# Side-chain chemistry of a minibinder against a bacterial DUF1810 protein

The site on this bacterial DUF1810 domain-containing protein combines nonpolar helical surface, exposed backbone and acidic side chains. A binder must cover the first while replacing the hydrogen bonds that water offers the other two. All structures and binding effects described here come from computational prediction, not experiment.

Target sequence: MRSDGFDLERFVSAQADSYQRVLAELTGGKKQSHWMWYIFPQIAGLGRSDMAQRYAIQSLAEAVAYRQHPILGPRLLTCCGLVVAVEGKTALEILGSGIDVQKFQSSMTLFALTADGESVFSAALDNYFAGEADTQTLVLLRK

Starting binder, 63 residues: MFRLSDLTAEDARALARFLARRQGEDYADRFIAAYRSGESDFTRSELRRFYYALLALRRIRNQ

Co-folded model of the target and the binder:
Amino acid sequence: MRSDGFDLERFVSAQADSYQRVLAELTGGKKQSHWMWYIFPQIAGLGRSDMAQRYAIQSLAEAVAYRQHPILGPRLLTCCGLVVAVEGKTALEILGSGIDVQKFQSSMTLFALTADGESVFSAALDNYFAGEADTQTLVLLRK
Amino acid sequence: MFRLSDLTAEDARALARFLARRQGEDYADRFIAAYRSGESDFTRSELRRFYYALLALRRIRNQ
């Protein structure tokens, strides 16, 4: 929805040709290609690359809008659920790099704040991060 | 709390196939046996993982 002042179409466009590959990789329990920026977006101010800046979420209000988006919201829930459902692997084993593990923690911290109580996002923090939020994300959201 | 009694046969089949792919046939057989009997020794953590897997599988099916 462009009427709310957020350009969420950038995520829809980025996912148009990649989403089925993302699903296949996550269903298999291991990320194999490069899509973290727009599948598990994080708050602005953490990444420096052009991709990190383009797909950064600017505010909690944008995260709420993302979650309520009729395409992006269900996709985020689906992808997060597939990660949460992995038994017997660490986040590093699923995602393949420490950078992606950090992005995932940051993303789950952000989106957990869009929910009241337990969510798939808080389940991800519980399963892979001992329930710990990404402190940098919380600091950036205060600004 | 997620309960095996909440599953339809379609959901149970989808989850069993997913678990076989991810965790192996023996693990999926444990799940199938628990579904059929209504009793299981799966932990709360495992049942929570099944719940989120089920929600994801339903969304994929309905796309």

Each step changes the binder, beginning from the best design so far and being compared with it.

## The faces of binder helices 1 and 3

Step 1, Arg49Pro/Tyr52Leu/Ala56His/Arg59Gln, is predicted to impair binding severely and is discarded. Arg49 had hydrogen bonded to the backbone of target Val84 and Val86 and paired with Glu87, while Tyr52 covered target Val84, Val120 and Ala123. Proline can neither donate these bonds nor sit easily within a helix, one plausible reason why no reliable complex emerges.

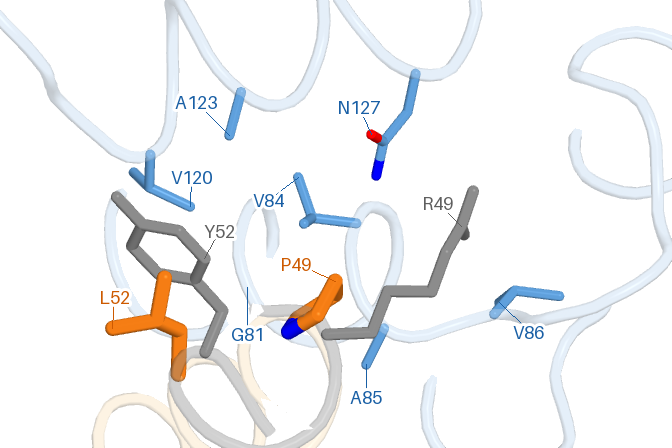
Arg49Pro/Tyr52Leu overlaid on the earlier pose near target Val84, Val86 and Ala123, with old side chains gray, new ones orange and target residues blue. In every panel, a dashed line is a polar contact in that particular model; only those that persist from model to model count as bonds in the text.

Step 2, Arg22Glu/Glu46Ser/Ala53Pro/Gln63Lys, is expected to hurt greatly and is rejected. The binder's placement becomes uncertain. Glutamate cannot donate the hydrogen bonds that Arg22 made to the backbone of target Leu26, Thr27 and Leu82, and Pro53 may distort helix 3.

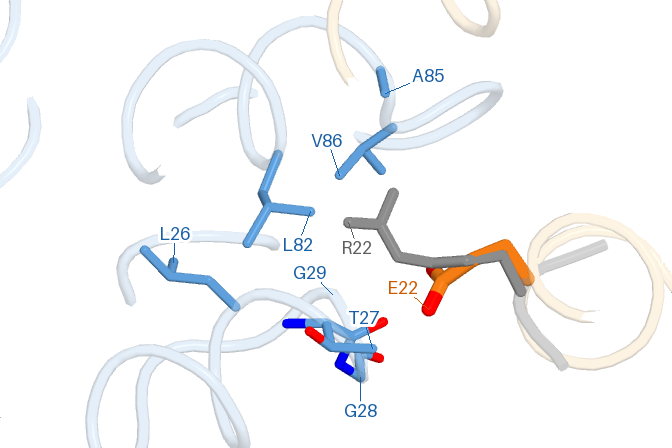
Arg22Glu overlaid on the earlier pose beside target Leu26, Thr27 and Leu82.

With step 3, Arg22Gln/Glu46Gln, predicted binding is stronger, and both changes are kept. Glu46 had placed a negative charge beside target Glu87. Neutral Gln46 hydrogen bonds to it instead, joined by binder Tyr27, although Arg49 loses its salt bridge. Gln22 retains a backbone bond to target Thr27. Relief of charge repulsion is a likely explanation.

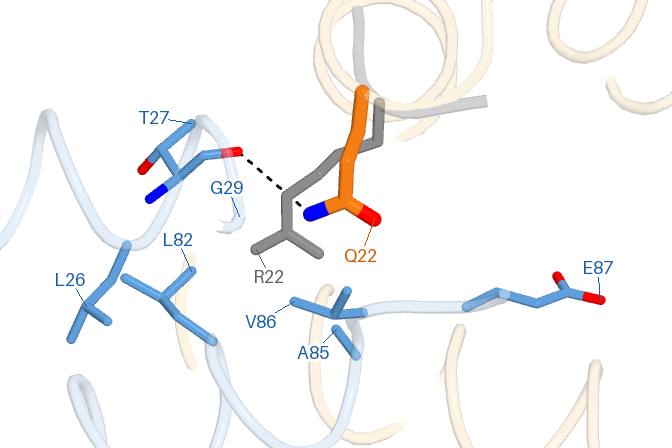
Arg22Gln beside target Thr27, Val86 and Glu87.

Step 4, Gln22Lys/Arg48Thr/Tyr52Ile, is predicted to be highly damaging and is dropped. No dependable pose remains. Threonine cannot replace Arg48's salt bridge to target Asp126, and isoleucine probably covers target Val84, Val120 and Ala123 less well than a ring.

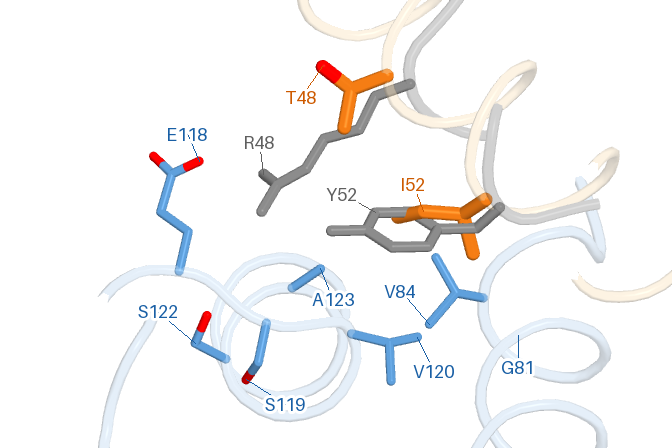
Tyr52Ile/Arg48Thr near target Val84, Val120 and Ala123.

Step 5, Glu10Ala/Gln22Arg, leaves predicted binding about the same and is not adopted. Position 10 makes no lasting contact. Arg22 regains backbone bonds to target Leu26 and Leu82, but binder Gln23 and Arg49 each lose a backbone bond. Position 22 apparently accepts either residue, which points to Gln46 as the useful change in step 3.

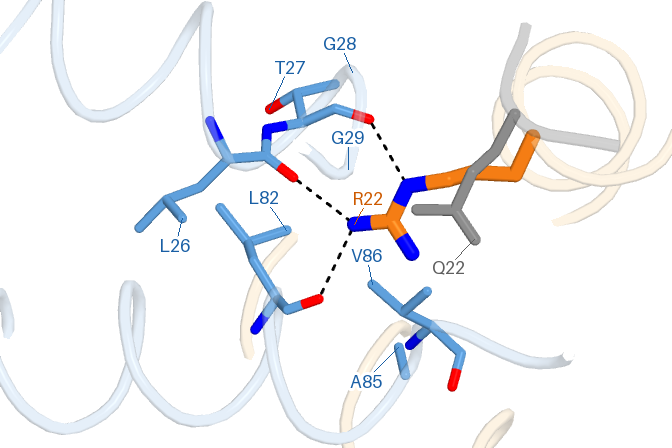
Gln22Arg beside target Leu26, Thr27 and Leu82.

Step 6, Gln46Arg/Ala56Ser, is predicted to be harmless but no better, so it is left behind. Arg46 and Arg49 form salt bridges with target Glu87, while binder Tyr27 loses its bond there, perhaps an even trade. Ser56, still small, keeps alanine's contacts and bonds to the backbone of target Thr78.

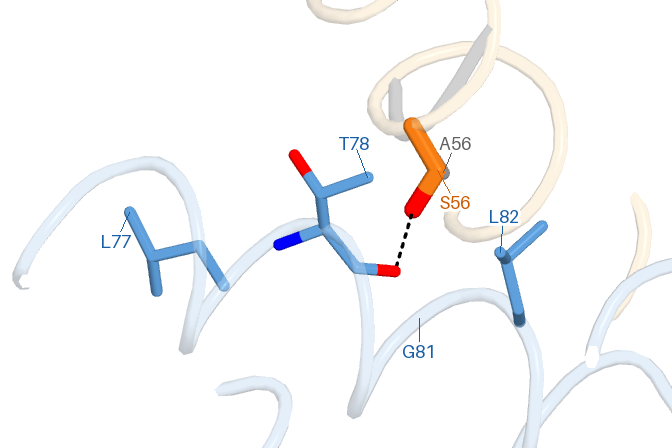
Ala56Ser against target Thr78 and Leu82.

## The edge around target Thr27

Step 7, Ala14Ser/Arg21Ile/Glu39Lys, is predicted to improve binding and becomes the best design so far. Of these positions, only 21 consistently meets the target, at Thr27, whose methyl group may suit isoleucine better than arginine. Binder Gln22 exchanges its backbone bond to target Thr27 for bonds to Leu26 and Leu82, and Gln23 loses its bond to target Glu87. The changes' separate contributions are unresolved.

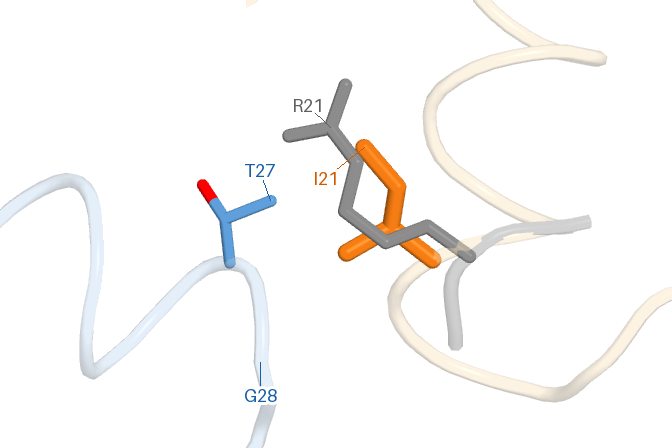
Arg21Ile beside target Thr27 and Gly28.

Step 8, Leu4Ile/Phe18Leu/Ala53Gly/Arg59Leu, is expected to help and is carried forward. Leu18 keeps phenylalanine's contacts with target Thr27 and Leu82 but leaves Ala85. Leu59 keeps arginine's contact with target Leu77, a natural nonpolar partner, but leaves Pro74. Gly53, like alanine, only grazes the target, and position 4 stays clear. Smaller side chains may let the helices settle, since binder Gln22 and Gln23 recover their backbone bonds to target Thr27 and Glu87.

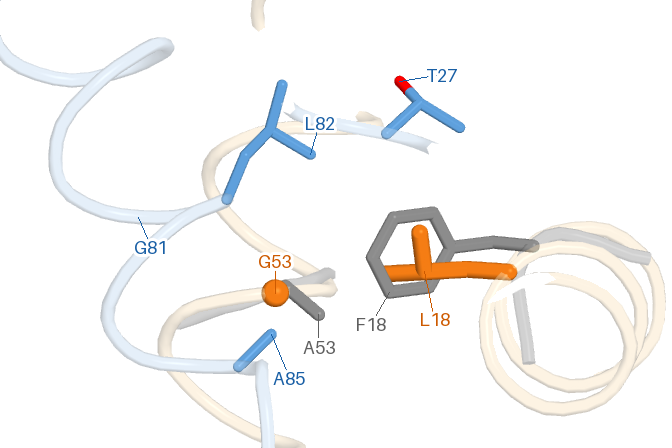
Phe18Leu/Ala53Gly near target Thr27, Gly81, Leu82 and Ala85.

After step 9, Ile21Pro/Gln22Asn, predicted binding is far weaker, and the pair is rejected. Both positions lose hold of the target, and binder Gln23, Tyr27 and Gln46 lose interactions with target Glu87. Proline probably disturbs helix 1, and asparagine may be too short for the backbone that glutamine reached.

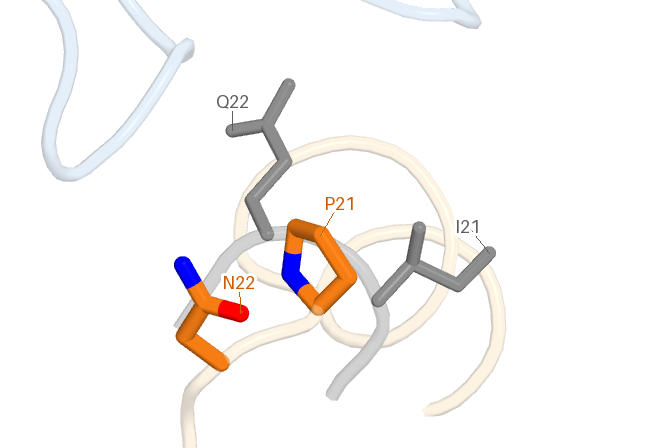
Gln22Asn/Ile21Pro, with the old binder overlaid on the new pose and no target residue near enough to draw.

Step 10, Leu18Tyr/Ile21Leu/Gln22Thr, is predicted to be harmful and is not kept. Tyr18 trades target Leu82 for Ala85, while Leu21 and Thr22 merely brush target Thr27. Position 22 loses its backbone bonds, again suggesting that a donor here needs length.

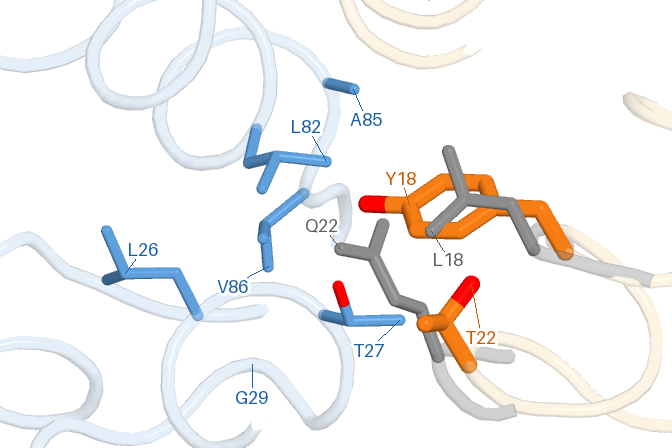
Leu18Tyr/Gln22Thr near target Thr27, Leu82 and Ala85.

## The acidic patches facing helix 3

Step 11, Arg48Tyr/Tyr52Phe, is expected to hurt binding and is set aside. Tyr48 still touches target Ala123 but lacks arginine's salt bridges to Glu118 and Asp126. Phe52 preserves the nonpolar contacts but, without a hydroxyl, loses the bonds to target Glu118 and the Ser119 backbone. Nonpolar coverage alone seems unable to replace these polar interactions.

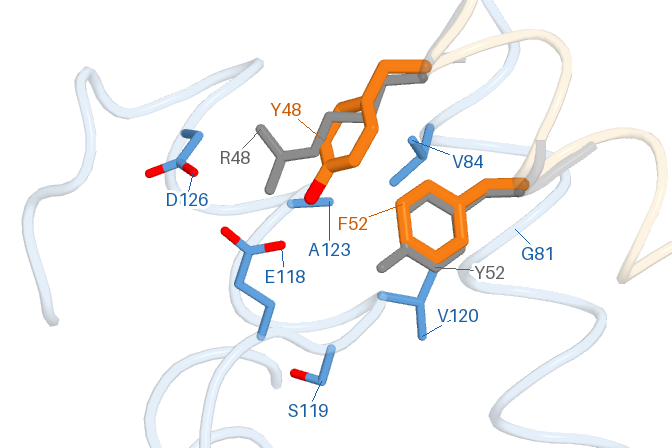
Tyr52Phe/Arg48Tyr near target Glu118, Ser119 and Asp126.

Step 12, Gln46Arg/Arg49Trp, is predicted to impair binding sharply and is discarded. Arg46 pairs with target Glu87, as when it was tolerated in step 6, so suspicion falls on Trp49. Its ring touches more residues, including target Tyr128, but forfeits the backbone bonds to Val84 and Val86. Binder Gln22 and Tyr52 also lose backbone bonds, suggesting that its bulk shifts the interface.

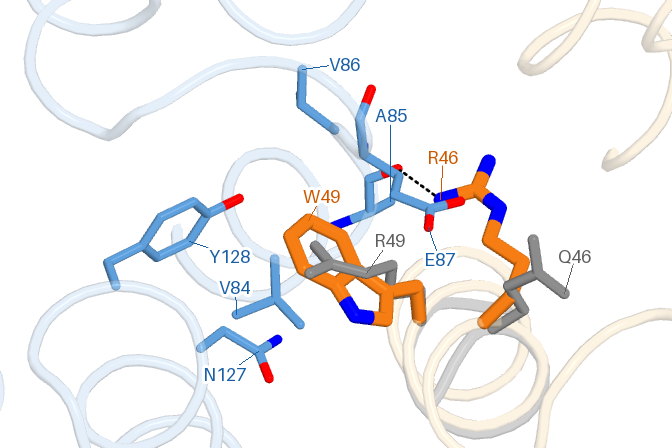
Arg49Trp/Gln46Arg beside target Val84, Val86, Glu87 and Tyr128.

For step 13, Leu18Lys/Tyr27Ala/Arg48Gln/Arg49Lys, predicted binding is much weaker, and nothing is retained. Lys49 preserves the backbone bonds, and Gln48 replaces salt bridges with hydrogen bonds to target Glu118 and Asn127. However, Lys18 abandons target Thr27 and Leu82, Ala27 loses target Glu87, and binder Ile21 and Gln22 lose contacts too. New polar contacts from binder Arg44 and Ser45 apparently cannot offset this loosening of helix 1.

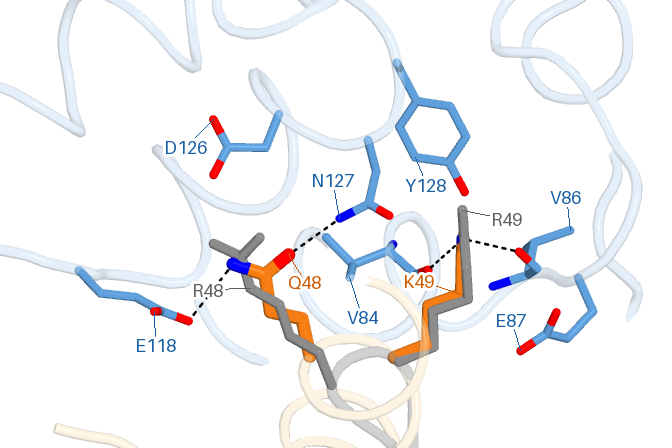
Arg49Lys/Arg48Gln near target Val84, Val86, Glu118 and Asn127.

## The nonpolar track along helix 3

Step 14, Gln23Glu/Tyr52Trp/Ile60Phe, is predicted to be very damaging and is rejected. No pose can be trusted, so the causes are conjectural. Glu23 brings negative charge to where glutamine bonded to the backbone of target Glu87. Trp52 lacks tyrosine's hydroxyl, and Phe60 may crowd target Leu23 and Thr78, which isoleucine touched.

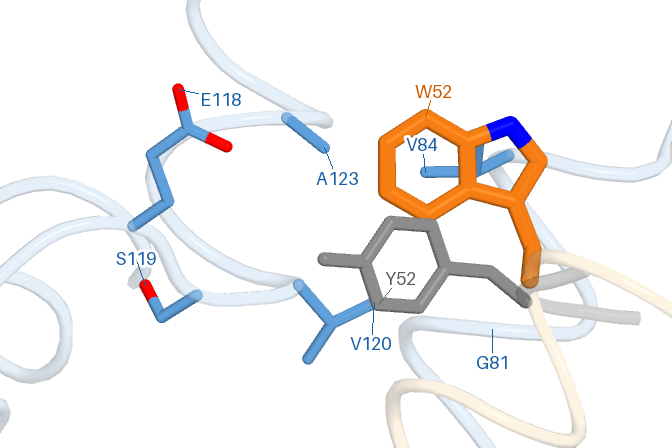
Tyr52Trp near target Val84, Glu118 and Ser119.

Step 15, Gly53Leu/Ile60Ser/Gln63Tyr, is expected to hurt severely and is dropped. The complex is again poorly defined. Leucine may not fit where Gly53 skirted target Gly81 and Ala85, and serine offers little of Ile60's nonpolar surface. Gln63 had been only marginally in contact.

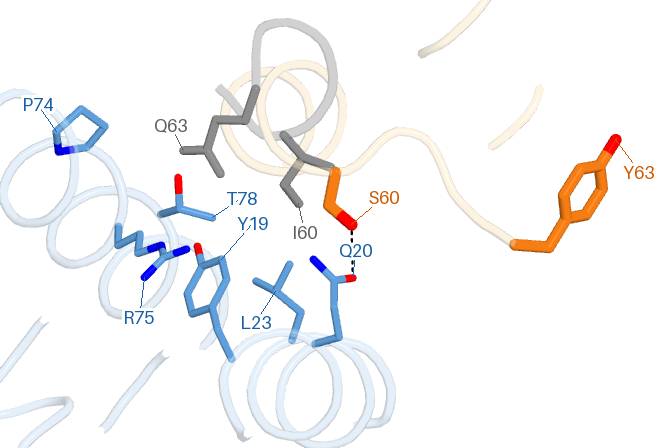
Ile60Ser/Gln63Tyr near target Tyr19, Leu23 and Thr78.

Step 16, Ala56Val/Ile60Phe, is predicted to impair binding greatly and is not kept. Ala56 lay against target Thr78, Gly81 and Leu82, with Ile60 alongside. Enlarging both may hold the helices apart, though the uncertain pose cannot show which change is responsible.

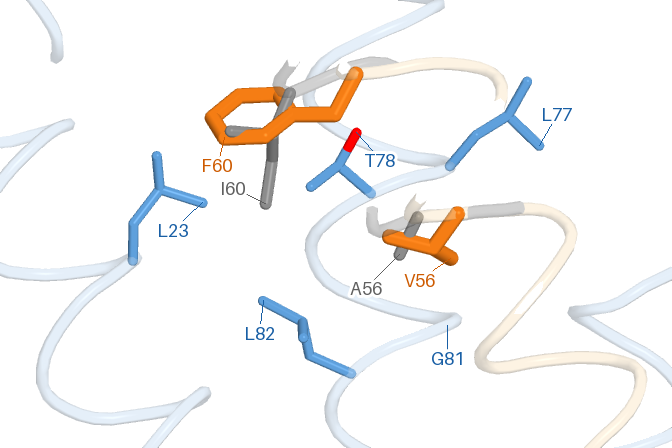
Ala56Val/Ile60Phe near target Leu23, Thr78, Gly81 and Leu82.

## What the target asks of a binder

The best design overall is that of step 8, which also carries the changes from steps 3 and 7. Its modelled interface is confident, and its predicted binding is far stronger than at the start.

Final binder: MFRISDLTAEDARSLARLLAIQQGEDYADRFIAAYRSGKSDFTRSQLRRFYYGLLALRLIRNQ

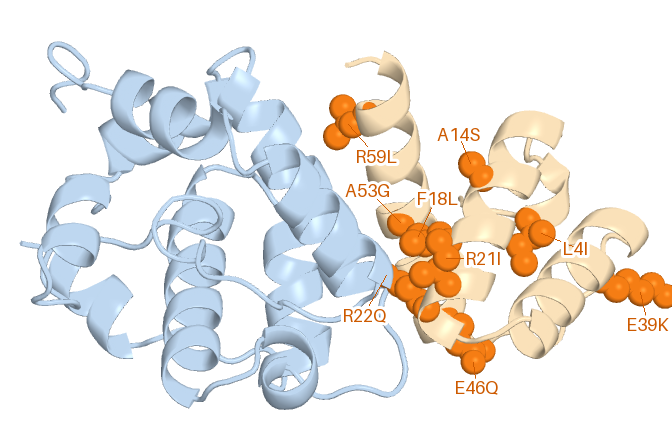
The final complex, with the target pale blue, the binder pale orange and side chains that differ from the start as orange spheres.

Because changes came in groups, preferences at single positions remain inferences. The predictions favor long hydrogen-bond donors facing the target's backbone: Gln or Arg at binder position 22, and Arg at 49. Target Glu87 is well served by binder Gln23, Tyr27 and either Gln or Arg at 46. Binder Arg48 complements target Glu118 and Asp126, while Tyr52 supplies both a covering ring and a bonding hydroxyl.

Around these polar anchors, the predictions favor aliphatic side chains at binder positions 18, 21, 59 and 60, and small ones at 53 and 56. They disfavor acidic groups near target Glu87, proline in the contacting helices, short side chains at 22, and added bulk at 49, 53, 56 or 60.